User: How does this nanobody sit on its target, a helix-turn-helix transcriptional regulator from Ruminococcus?

Target: MKQTGLESISKAAGVSSQHLCRLFRQTLNCRPMEYITKRNIQAAKMLLAETQKTIDQIAGETGFCDSSYFCKIFQRFESITPSQFRSIEQAL

Starting design: DVQLQASGGGSVQAGGSLRLSCVASQNVSRFDVLGWYRQVPGSQRERVALILNGKPKAAGSVEGRFTISRDNAKNSIYLQMNNLKPEDSAVYYCRAQSGRKYWGQGTQVTVSS

Reply: Every structure and binding outcome here is a computer model's prediction about the interface, not a measurement. Numbering is sequential along each chain, rather than by an antibody scheme.

The nanobody covers the target's C-terminal stretch. In its framework, Tyr37 hydrogen-bonds to target Glu89, Arg47 forms a salt bridge with Glu78, and Gly60 pairs backbones with Phe77. Val33 of CDR1 rests on target Ile88. In CDR2, Leu52 meets target Gln84, Lys57 lies against Ser79 and Ile80, and Ala58's backbone bonds to Ser79. In CDR3, Arg95 engages target Ile88 and Glu89, Gln97 touches Ala91, and Lys101 holds Ala91 and Leu92.

User: What does the substitution L50Q do?

Reply: It comes out far behind the starting design in the prediction. Leu50, in CDR2, only grazes target Ile80 and Ile88, and the mutant has no reliable pose. An amide beside those hydrocarbons may lack a polar partner in this setting.

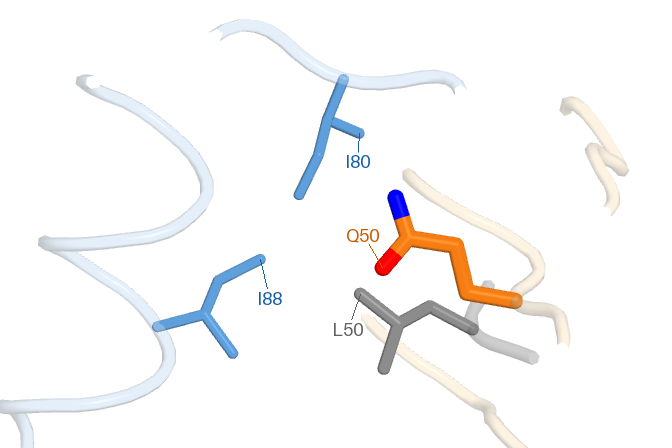
L50Q beside target Ile80 and Ile88, with the old side chain gray, the new one orange and target residues blue. Each close-up shows one of several predicted models, with close polar atoms joined by dashes; the text follows the consensus of the predictions, so the two can differ.

User: What about R100M?

Reply: This mutant scores below the start. Arg100 in CDR3 just brushes target Leu92, and with uncharged methionine the model cannot place the binder confidently. So faint a contact does not explain the loss.

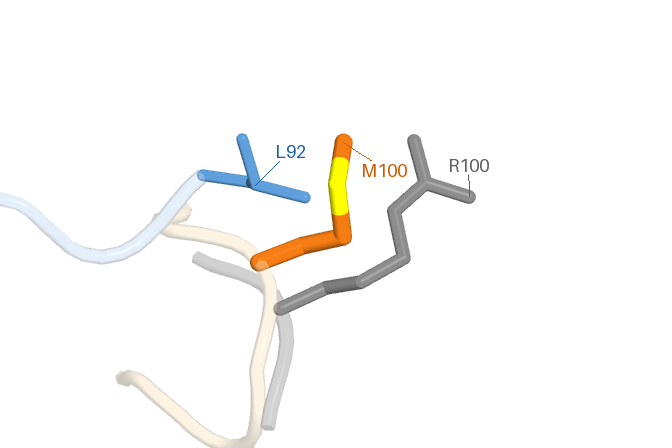
R100M with target Leu92.

User: And K57Q with R95K?

Reply: The pair is predicted to be damaging. Lys57 lies against target Ser79 and Ile80, while Arg95 bonds to Ile88's backbone and pairs with Glu89. The mutant's pose is uncertain, and neither substitution can be blamed individually.

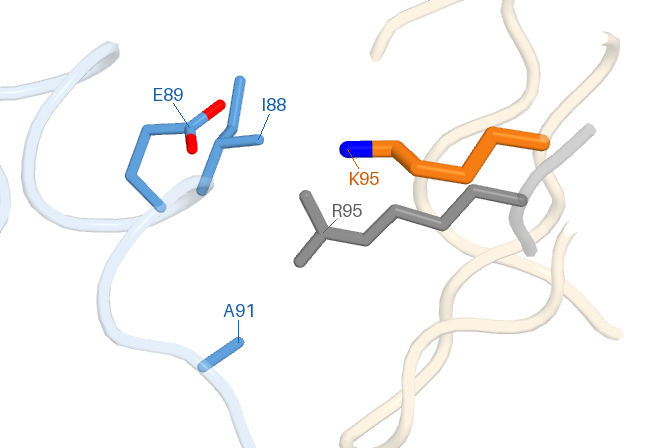
R95K with target Ile88, Glu89 and Ala91.

User: How do Q97Y and K101N fare together?

Reply: They score far below the start. Gln97 touches target Ala91, and Lys101 packs and hydrogen-bonds along Ala91 and Leu92. No dependable pose emerges. Either tyrosine's bulk or asparagine's shorter reach could disturb CDR3's fit.

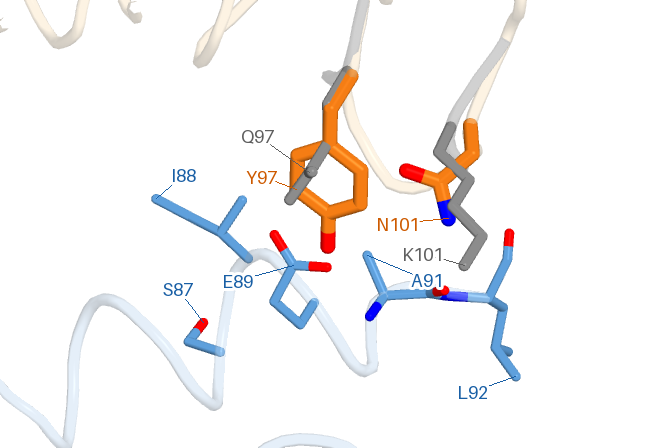
K101N and Q97Y laid onto the earlier pose, with target Ser87, Ile88, Glu89, Ala91 and Leu92.

User: What happens with K101Y alone?

Reply: It is predicted to be very damaging, and no convincing complex forms in the model. A large, rigid ring may be unable to follow the target's tail at Ala91 and Leu92 as flexible lysine does.

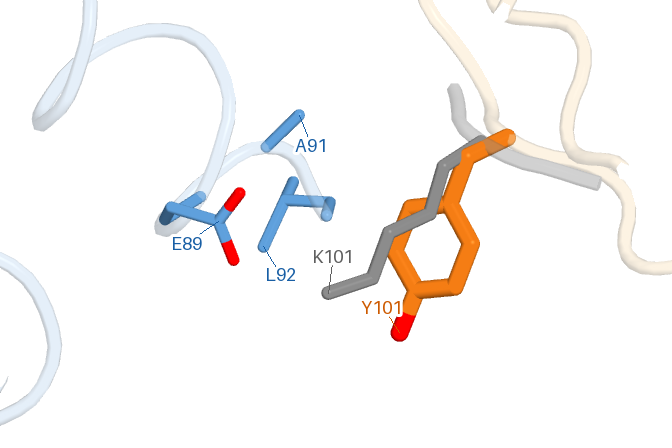
K101Y laid onto the earlier pose, with target Glu89, Ala91 and Leu92.

User: And K57G?

Reply: This comes out far ahead in the prediction and becomes the running best. Where lysine presses on target Ser79 and Ile80, glycine only skims Ser79. Binder Leu52 gains packing on target Ile88, while Gln97 loosens from Ala91 and Lys101 loses its backbone pairing with Leu92. Removing the side chain may let CDR2 settle better, through either extra room or backbone freedom.

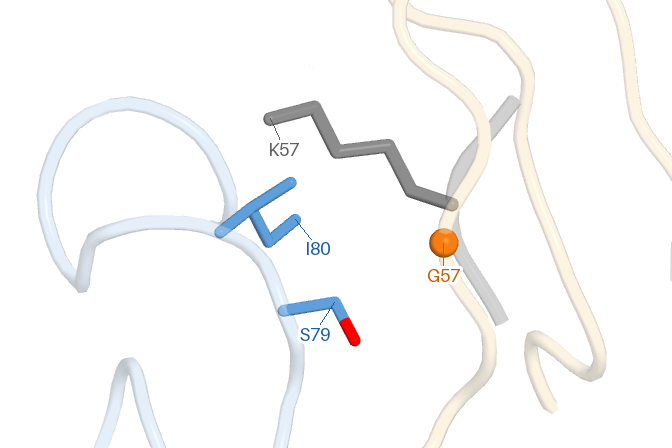
K57G with target Ser79 and Ile80.

User: What do G57F and A58S do to that design?

Reply: The mutant scores far below the running best. Gly57 skims target Ser79 and Ala58's backbone bonds to it, but the new pose is unresolved. Phenylalanine plausibly refills the space glycine frees, though the two substitutions are not separated here.

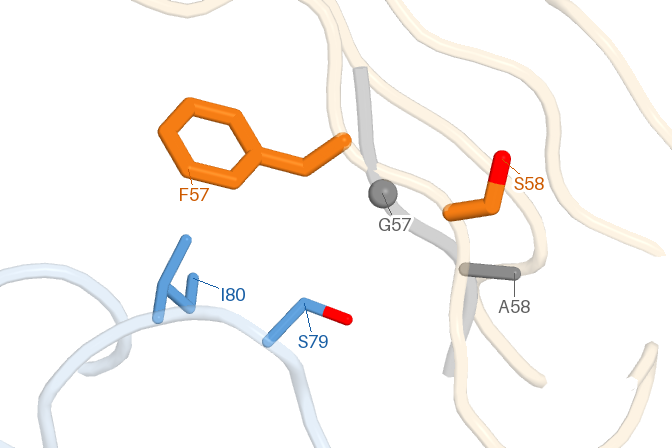
G57F and A58S with target Ser79 and Ile80.

User: How about L50M?

Reply: It comes out behind in the prediction. Leu50 now packs against target Ile88, methionine does likewise, and binder Lys101 adds contact with Ala91. These contacts offer no clear reason for the drop.

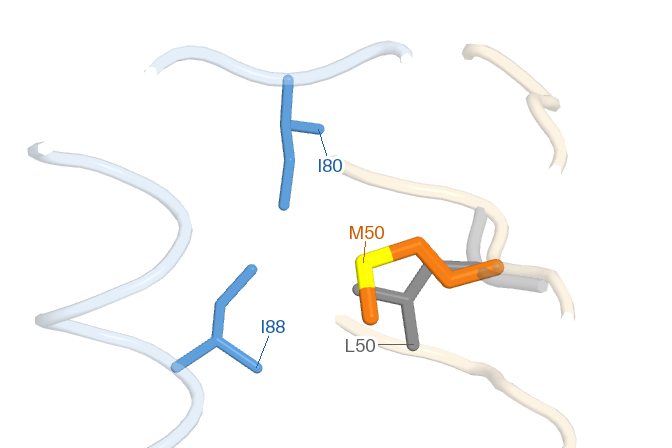
L50M with target Ile80 and Ile88.

User: And Q97V?

Reply: It is predicted to be strongly damaging. Gln97 makes only glancing contact with target Ile88 and Ala91, yet valine leaves no trustworthy pose. The cause may lie in CDR3's shape, but the contacts do not show it.

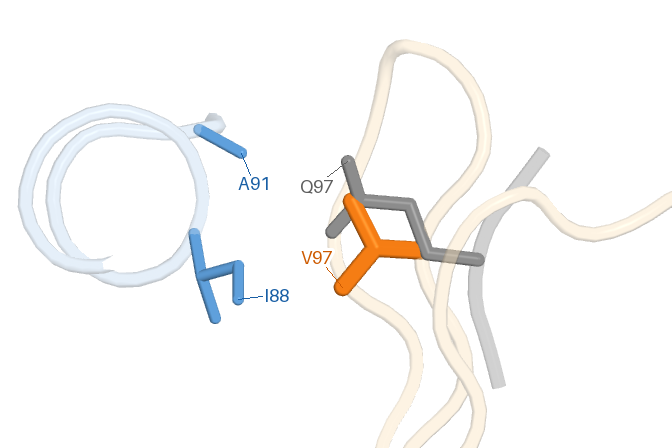
Q97V with target Ile88 and Ala91.

User: What about L50Q together with A58S?

Reply: The pair is predicted to be advantageous, and this mutant becomes the running best. Gln50 trades leucine's contact with target Ile88 for a hydrogen bond to Ser79 and packing on Ile80. Ser58 keeps the backbone bond to Ser79. Binder Arg47 gains a salt bridge to target Glu89, Leu52 leaves Ile88, and Lys101 shifts from Ala91 and Leu92 to Ile88's backbone.

Since L50Q alone scores far below the start, context matters. Gly57, Ser58 or both may let the amide reach its partner.

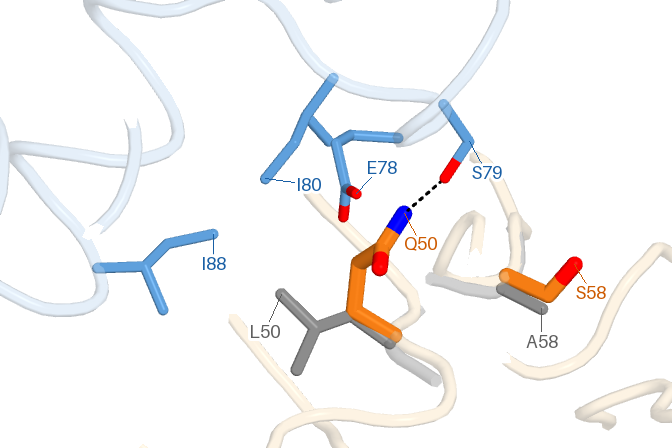
L50Q and A58S with target Glu78, Ser79, Ile80 and Ile88.

User: What does L52G do?

Reply: It falls far behind the running best in the prediction. Leu52 rests on target Gln84, whereas glycine makes no lasting contact. Binder Arg47 loses its bridge to target Glu89, and Lys101 moves from Ile88 back to Ala91. Leucine's bulk probably supports this side of the interface.

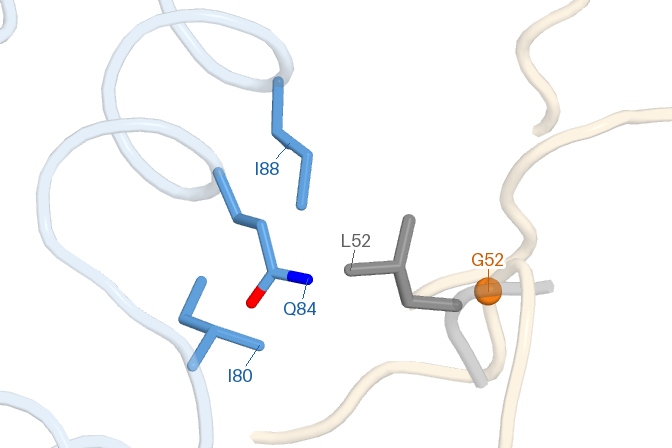
L52G with target Ile80, Gln84 and Ile88.

User: And K101H?

Reply: It is predicted to be tolerated, scoring about level, so the running best stays. Lysine's bond to the backbone of target Ile88 gives way to light histidine contact with Ala91 and Leu92, and binder Arg47's bridge to Glu89 disappears. Neither interaction seems essential here.

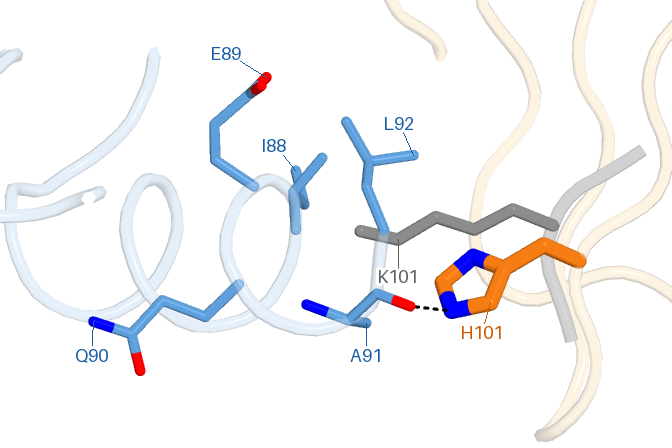
K101H with target Ile88, Glu89, Gln90, Ala91 and Leu92.

User: What about S58A with K101R?

Reply: The prediction is essentially unchanged, and neither is carried forward. Ala58 keeps the backbone bond to target Ser79, Arg101 bonds to the backbones of Ile88 and Gln90, and binder Leu52 regains Ile88. This suggests that serine's hydroxyl is dispensable, although arginine could be masking a loss.

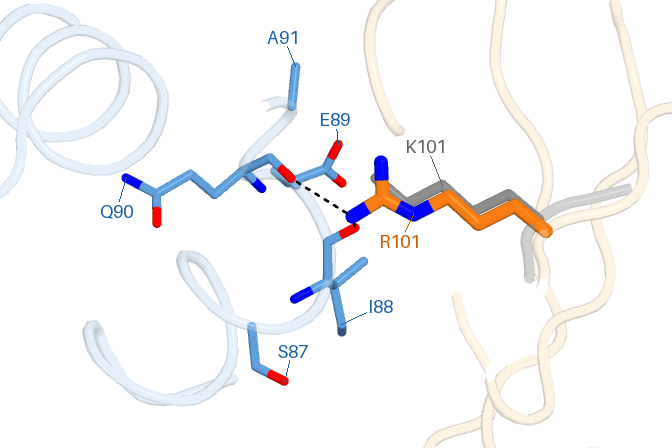
K101R with target Ser87, Ile88, Glu89, Gln90 and Ala91.

User: How does R95V fare?

Reply: It scores above the running best and takes its place. Arg95 bonds to the backbone of target Ile88, while valine has no persistent target contact. Binder Arg47 gives up its bridge to target Glu89 and packs on Phe85, and Lys101 gains a bond to Glu89's backbone. A compact, neutral side chain may let these other residues settle more favorably.

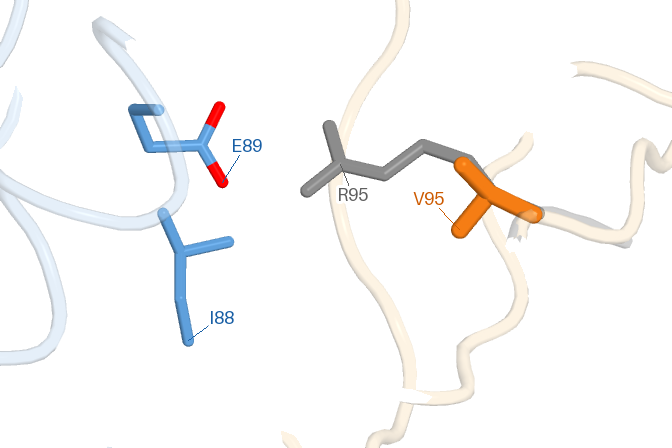
R95V with target Ile88 and Glu89.

User: And S58N with G99Y?

Reply: Together they come out behind in the prediction. Asn58 preserves the backbone bond to target Ser79. In CDR3, Gly99 grazes target Ala91 but tyrosine finds no stable contact, and Lys101 loses its bond to Glu89's backbone. Replacing glycine might reshape the loop, but either substitution could be responsible.

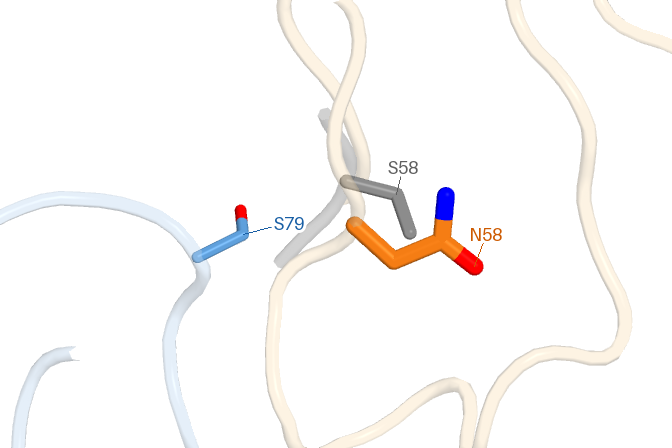
S58N with target Ser79.

User: What does A59Y do?

Reply: It is predicted to be severely damaging. Ala59 in CDR2 lightly touches target Phe77 and Glu78, and the mutant cannot be placed with confidence. Tyrosine may crowd the spot where binder residues 58 and 60 bring their backbones against the target.

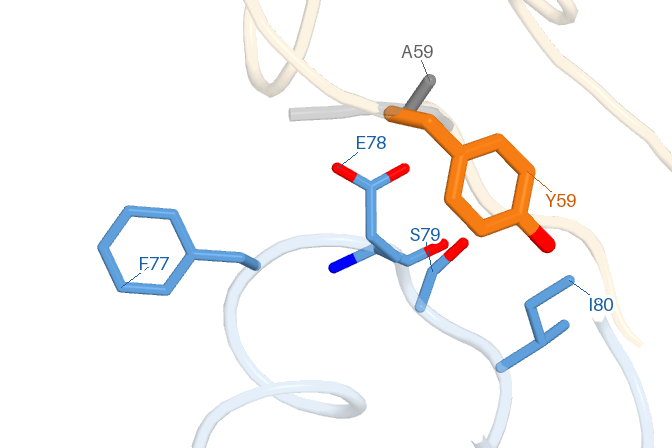
A59Y laid onto the earlier pose, with target Phe77, Glu78, Ser79 and Ile80.

User: Which design is best overall?

Reply: The one carrying L50Q, K57G, A58S and R95V. It comes out far ahead of the start in the prediction, with a confidently modelled interface.

Final design: DVQLQASGGGSVQAGGSLRLSCVASQNVSRFDVLGWYRQVPGSQRERVAQILNGKPGSAGSVEGRFTISRDNAKNSIYLQMNNLKPEDSAVYYCVAQSGRKYWGQGTQVTVSS

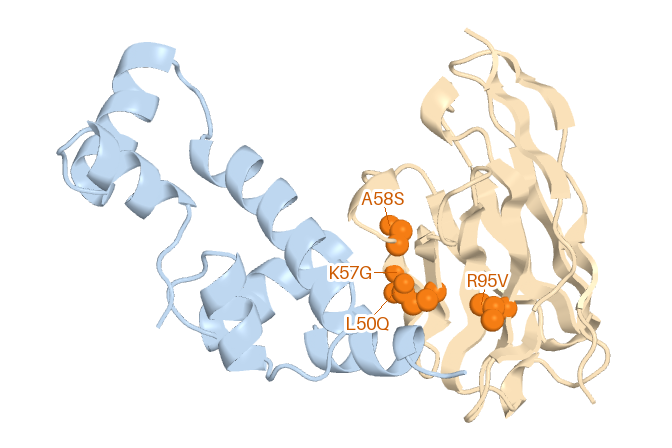
The whole final complex, with the target pale blue, the binder pale orange and side chains that differ from the start as orange spheres.

User: So what does this target want from a binder?

Reply: The predictions favor a close backbone fit along target Phe77 to Ser79, made by binder residues 58 and 60. Nearby, they favor glycine at 57, alanine or serine at 58, and small Ala59. With Gly57 and Ser58 in place, glutamine suits position 50, bonding to target Ser79 while packing on Ile80.

Hydrophobic Leu52 covers target Gln84, and Val33 covers Ile88. Tyr37 bonds to target Glu89, while Arg47 pairs with Glu78 and packs on Ile80 and Phe85, despite the like charge of nearby Lys45. Positions 33, 37, 47 and 60 are never varied, so their importance is inferred from contacts alone.

In CDR3, the predictions favor valine over arginine at 95, and keeping Gln97 and Arg100. Lys101 bonds to the target backbone at Ile88, Glu89 and Ala91, though histidine or arginine appears tolerable. They disfavor stripping Leu52 to glycine, methionine at 50, and tyrosine at 59 or 101. Every mutant that adds tyrosine or phenylalanine scores lower, so this surface seems to reward a close fit more than added bulk.